Side-chain changes in a minibinder designed against a site-specific integrase

The target is a site-specific integrase from Enterobacterales, possibly a single domain of it, with the sequence: MGKKSARRSRVLTDDEIRDLWRSINTDYDNHELSYENRIILRFLVVFGCRLSEVLLSSWVEWDFDKKLWRVPADHSKNGREIIRPIPDGMFNWLVTLKKITGNKENVIGFDMRQCTASVTIGKTWKRMKHSEKWTAHDMRRVFATKLSDHGFEHNVVEQLLGHTLGGVAGVYNRSQYMDRKKEAMNWWYDYLNKQISGDSNDSNSYA

The starting design is a minibinder of 81 residues: MRSLEELKAELEELLDRAIDAQQNGPPKERRKIIKELAKDHKEIFREYKRRAKEDGGATGSDVFDLELGQQAIMRLAKRER

Predicted starting complex, target first:
Amino acid sequence: MGKKSARRSRVLTDDEIRDLWRSINTDYDNHELSYENRIILRFLVVFGCRLSEVLLSSWVEWDFDKKLWRVPADHSKNGREIIRPIPDGMFNWLVTLKKITGNKENVIGFDMRQCTASVTIGKTWKRMKHSEKWTAHDMRRVFATKLSDHGFEHNVVEQLLGHTLGGVAGVYNRSQYMDRKKEAMNWWYDYLNKQISGDSNDSNSYA
Amino acid sequence: MRSLEELKAELEELLDRAIDAQQNGPPKERRKIIKELAKDHKEIFREYKRRAKEDGGATGSDVFDLELGQQAIMRLAKRER
């Protein structure tokens, strides 16, 4: 296995996930993450999506009535639409973001090349004093691993990641997949918030 | 003393007014208006966070949503130079 990466499966610990989620949600004065990186990382962490899917996203992809994010086929690595439910708890944050950026071409409200975003996000582990490097792509691994460990079905997780389903997956009711995907997204968002629910964001910001 | 809901509504209104000032305000007055709105927003957001913590701090969700608005208004205030 001379070509196999030694770092096949970097999955952040619960402490590292807590640190990251706290930094994403801490006000700007804490300076661990820039405004831009907080927005990008929130999408990456919550949706387990690819960096390009965030950077290319426009508001036409977002159905606020059905609470869905529809990544179009031409933005998807596999050339297929990816449908991700919006977690209920994130909905108001997205409404606020749309107020701020709704007159812009993209959802995030700024242009950033993928190489630039990859580099700046790739430095985050060091700023957080984590002992092992992680990158934007590792957010997908965390998402998939935590959902699977909690017991969500392989096909549900694979659809959320934007992977094609193999075998007899087409015999399952698509309405059941959407309901299970929504349950997974809501569980994941609740899990993230539970990591910091005993922490007030007041002590470090206002001392 | 204003309720948490009243503070939240004022924060949302201040954000809306800052966005409107940025898009539609007279250029000479826009800078001053946005900076005053950002100052007011910062004070009210500090009070909101204090009051939300006193109520048990049960959820950070509203705080996280409102913090996005504060960051946005502060960035608008910086752009005016």

On the target, the site combines helical residues, among them Y35, E36, W93, T96, L97, K99 and I100, with loop residues such as T26 and D27. The binder meets it mainly through helix 3, while its D16 (helix 1) and K49 (helix 2) form salt bridges with target K99 and D27, respectively. All structures and binding outcomes here are predicted; none has been measured. Each round alters the reference, meaning the best design so far, and is compared with it.

1. The double change L68->Q/Q71->R, in helix 3, underperforms the starting design by a wide margin in silico. Binder L68 originally lies against target W93, T96, L97 and I100, and Q71 against target Y28 and Y35. The variant has no reliable predicted placement. A polar amide probably suits the largely hydrophobic surroundings of position 68 poorly, although the arginine may share responsibility.

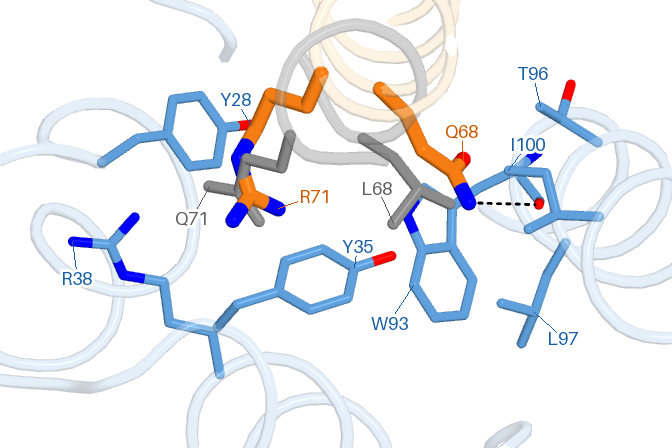
L68->Q/Q71->R beside target Y28, Y35, W93 and I100, with old side chains gray, new ones orange and target residues blue. Only one of the repeated predictions is pictured each time, with dashes for its possible hydrogen bonds; the text counts only contacts that most of the models share.

2. With Q23->Y/G69->Y, the design greatly underperforms in silico. Binder Q23, in helix 1, only grazes target N103, and G69, in helix 3, lies just within reach of target T96 and I100. The variant cannot be placed with confidence. A ring may not fit where glycine approaches the target, but the two tyrosines are not tested separately. The starting design remains the reference.

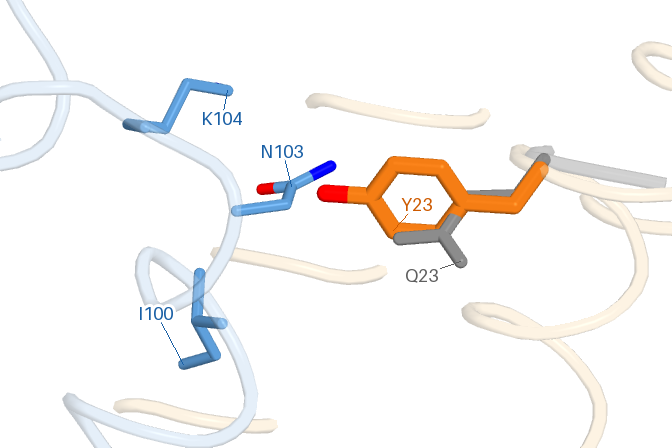
Q23->Y near target I100, N103 and K104, with the variant superimposed on the earlier pose.

3. R75->Y, in helix 3, outperforms the reference in silico and is carried forward. The arginine rests on target Y35 and forms a salt bridge with E36; the tyrosine packs against both and hydrogen-bonds to E36. Binder Q71 and A72 also gain contacts, while binder E67 loses its salt bridge to target R38. A hydroxyl-bearing ring seems to serve this aromatic and acidic pair better than a flexible cation.

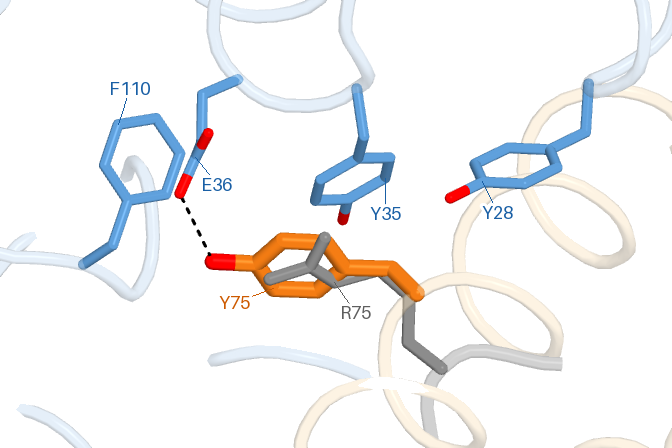
R75->Y with target Y28, Y35, E36 and F110.

4. The change A72->E, in helix 3, underperforms severely in silico. The alanine sits against target Y35 and I100. Glutamate still touches I100 and hydrogen-bonds to Y35, but binder L68 loses its own contact with I100. The new bond apparently does not repay the cost of putting a larger, charged group in this nonpolar space, and alanine stays.

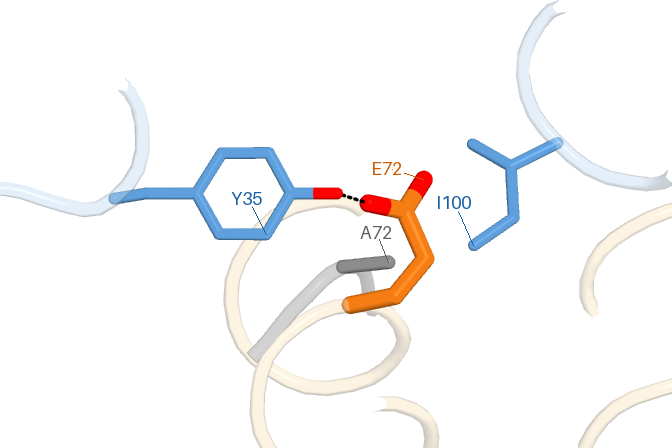
A72->E with target Y35 and I100.

5. A52->I/Q71->G outperforms the reference in silico and replaces it. Position 52, in helix 2, has no consistent target contact before or after. In helix 3, Q71 hydrogen-bonds to the backbone of target T26 and packs against Y35 and R38, whereas glycine merely brushes Y28 and Y35. The contacts do not explain the gain. Relief of crowding at 71 is possible, as is an effect of I52 within the binder.

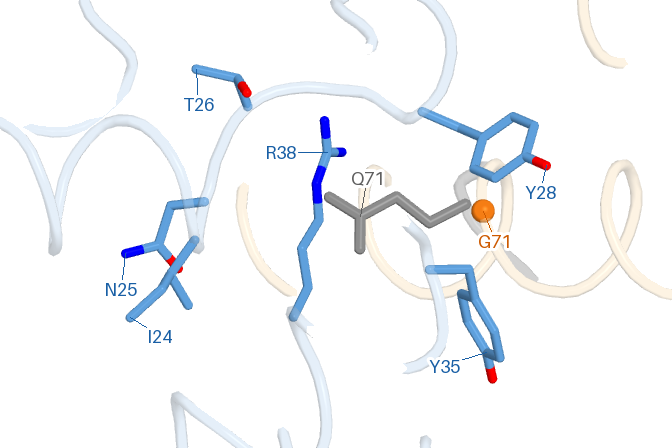
Q71->G with target N25, T26, Y28, Y35 and R38.

6. On its own, L68->M underperforms heavily in silico. The leucine's contacts with target W93, T96, L97 and I100 give way to a complex with no dependable pose. Since methionine is also nonpolar, hydrophobicity alone appears insufficient at this helix 3 position, and leucine's compact, branched shape probably matters. Leucine is retained.

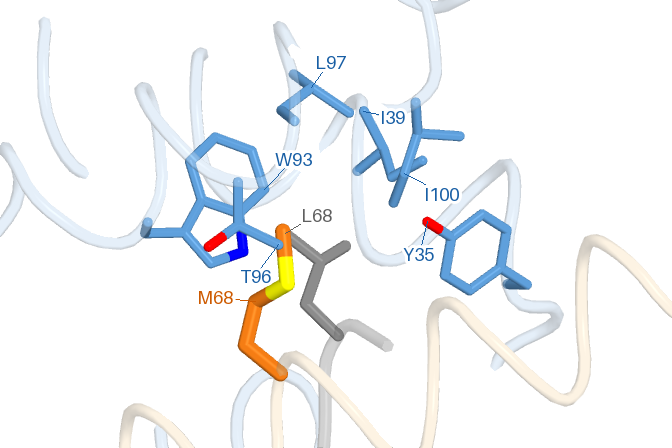
L68->M among target W93, T96, L97 and I100.

7. The pair Q22->W/G71->Y leaves the design underperforming by a large margin in silico. In helix 1, the faint contact of Q22 with target N103 and K104 disappears. Y71 reaches far beyond glycine, packing against target T26, D27, Y28, Y35 and R38 and hydrogen-bonding to R38 and the backbone of the first three. However, binder Q23 stops packing on target N103, and binder A72 on target Y35. The ring may disturb the wider fit, though the tryptophan could also contribute. Neither is kept.

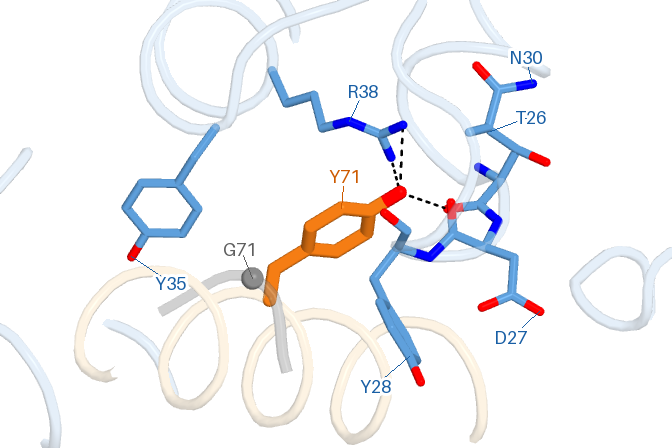
G71->Y with target T26, D27, Y28, Y35 and R38.

8. G71->D underperforms in silico, so glycine remains. Where glycine hardly meets the target, aspartate packs against Y35, hydrogen-bonds to the Y28 backbone and forms a salt bridge with R38. These contacts look favorable and do not account for the result. Stripping water from a carboxylate, close to the target's acidic D27, may cost more than they return.

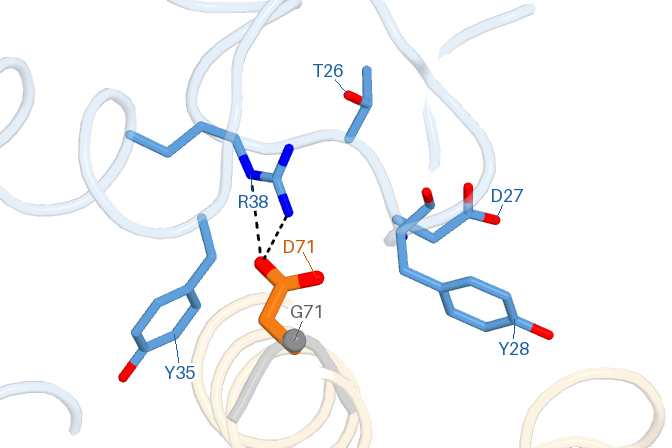
G71->D with target D27, Y28, Y35 and R38.

9. In silico, Q23->R/L68->M substantially underperforms the reference and is set aside. At binder position 23, arginine still packs against target N103 but exchanges glutamine's hydrogen bond to that residue for one to the K99 backbone. M68 this time touches the same target residues as leucine: W93, T96, L97 and I100. Round 6 makes methionine the likelier cause, suggesting that the same neighbors need not mean an equally good fit.

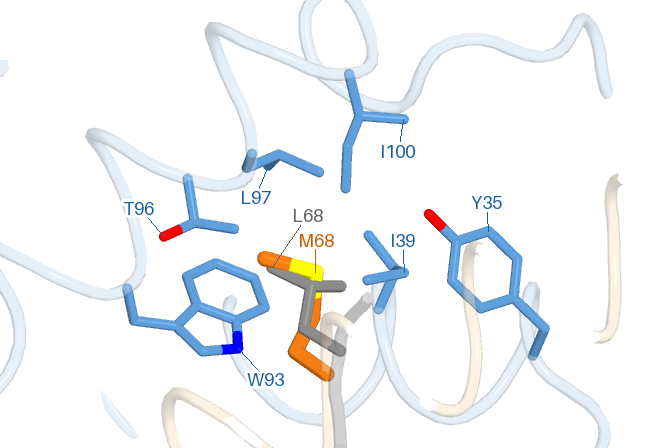
L68->M with target Y35, I39, W93, T96, L97 and I100.

10. The variant carrying I19->L/M74->S outperforms in silico and becomes the reference. In helix 1, leucine packs against target K99 and I100, as isoleucine does. In helix 3, serine gives up methionine's contact with target Y28, and binder E67 ceases to pack against target D27. Leucine's greater helix propensity or the reduced bulk at 74 could help, but the contacts offer no clear explanation and neither change is isolated.

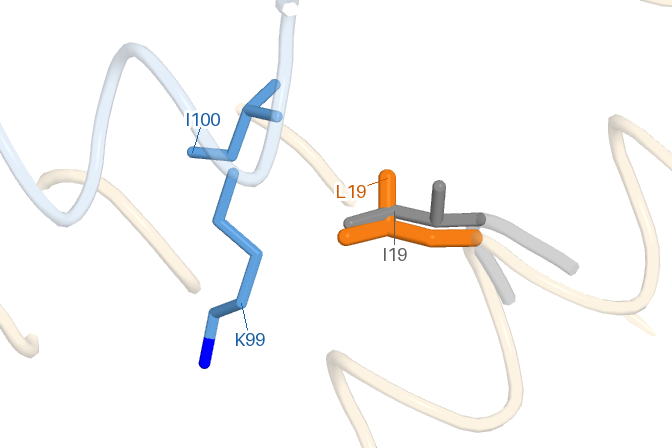
I19->L with target K99 and I100.

11. Y75->R, which restores the starting residue, underperforms in silico. Arginine keeps the contact with target Y35 and regains its salt bridge to E36, replacing the tyrosine's packing and hydrogen bond there. Added contacts from binder E67 to target D27, and from binder L68 to target Y35 and I39, do not compensate. Tyrosine is thus favored in two backgrounds, and it stays.

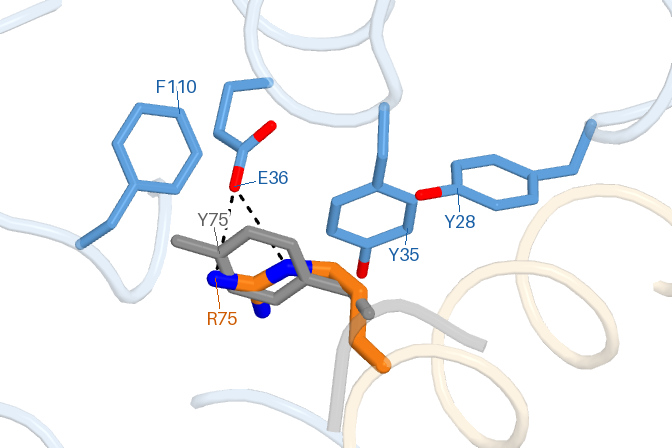
Y75->R with target Y28, Y35, E36 and F110.

12. After L15->E/S61->I, the design underperforms drastically in silico. Binder L15, in helix 1, lies against target I100, and S61, in helix 3, only skims target G89. No trustworthy pose emerges for the variant. Glutamate plausibly spoils the nonpolar cover over I100, while isoleucine could crowd G89; either might be responsible, and both are dropped.

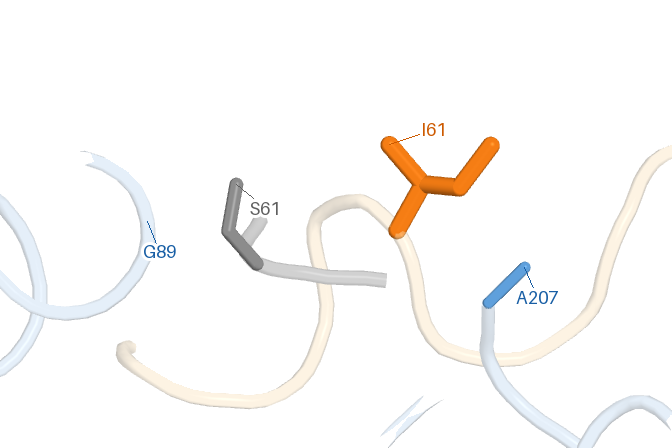
S61->I near target G89 and A207, with the variant overlaid on the earlier pose.

13. G71->D, now made in the design containing L19 and S74, underperforms in silico. Glycine is in slight contact with target Y35, whereas aspartate packs against it and pairs with target R38. The agreement with round 8 strengthens the inference that this salt bridge is not worth a charged side chain at 71. The reference is unchanged.

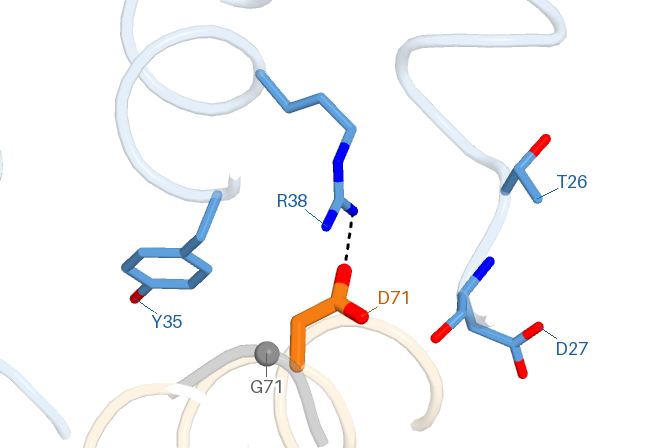
G71->D with target T26, D27, Y35 and R38.

14. Q70->K/G71->P, at adjacent positions in helix 3, underperforms the reference sharply in silico. Unlike Q70, which has no steady contact, lysine forms a salt bridge with target D27, and proline presses on target Y35 more than glycine does. The binder shifts, however: its E67 loses contacts with target T26 and D27, and its A72 leaves target Y35. Proline lacks the backbone NH needed within a helix and is the likelier cause, though it is not tested alone. Neither change is adopted.

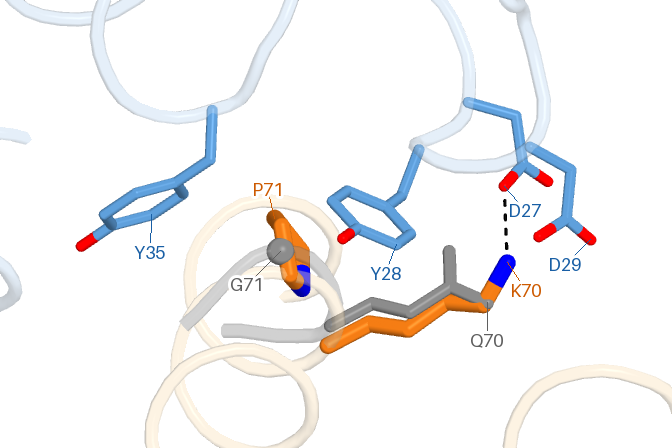
Q70->K/G71->P with target D27, Y28, D29 and Y35.

15. The combination Q22->I/F64->N underperforms in silico and is not retained. Isoleucine loses the marginal contacts of binder Q22 with target N103 and K104. In helix 3, F64 packs against target W21, N25 and I196, while asparagine offers only a hydrogen bond to N25. The lost aromatic packing probably explains the decline, although the change at 22 cannot be excluded.

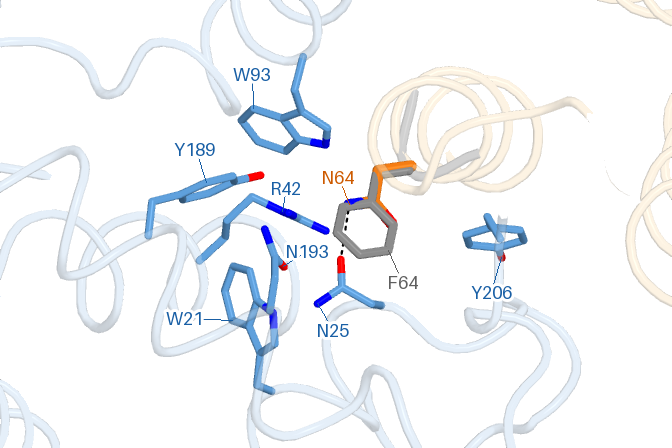
F64->N with target W21, N25, W93 and Y206.

16. D65->I, in helix 3, outperforms the reference in silico and is kept. Aspartate touches target N92 and hydrogen-bonds to the W93 backbone. Isoleucine gives up that bond but packs against N92, W93 and T96. It seems to extend the nonpolar surface that binder L68 presents to W93 and T96, while removing a charge from its edge.

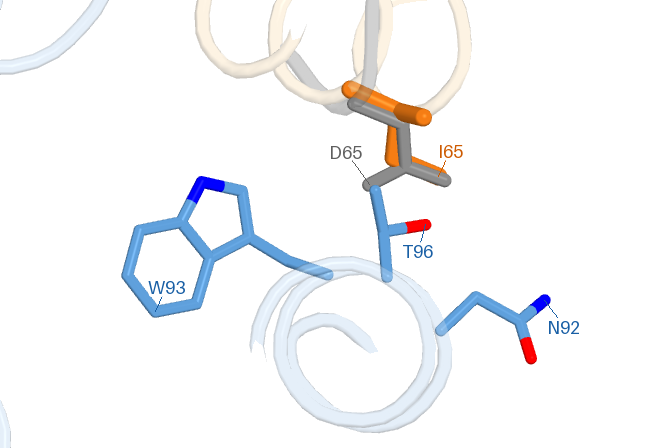
D65->I with target N92, W93 and T96.

The best design overall is that of round 16, which carries I19->L/A52->I/D65->I/Q71->G/M74->S/R75->Y. It far outperforms the start in silico, and its interface is predicted with confidence. Its sequence is: MRSLEELKAELEELLDRALDAQQNGPPKERRKIIKELAKDHKEIFREYKRRIKEDGGATGSDVFILELGQGAISYLAKRER

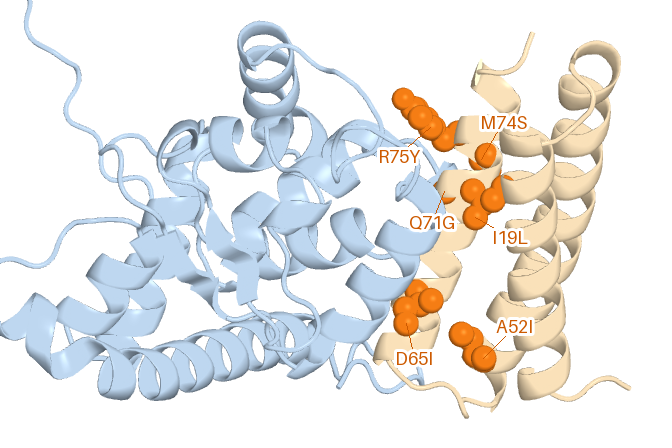
The whole final complex, with the target pale blue, the binder pale orange and side chains that differ from the start as orange spheres.

The predictions favor a binder whose helix 3 presents a closely fitted nonpolar face. Leucine at 68 covers target W93, T96, L97 and I100, with isoleucine at 65 beside it and a small alanine at 72 against target Y35 and I100. Tyrosine at 75 is preferred to arginine beside target Y35 and E36. On less direct evidence, an aromatic ring suits 64, against target W21 and I196, and leucines suit 15 and 19, over target I100. The final model also has salt bridges from binder D16 and K49 to target K99 and D27, contacts from binder E67 to target N25 through Y28, and hydrogen bonds from the binder's backbone to target S203 and S205, none of them tested directly.

The predictions disfavor methionine at 68, glutamate at 72 and aspartate at 71, where the best design has glycine. Polar replacements at 15, 64 and 68, tyrosine at 69, and bulky residues or proline at 71 also appear best avoided, though each is seen only in a double change. On this target, predicted binding seems to depend more on well-fitted packing than on added hydrogen bonds or salt bridges.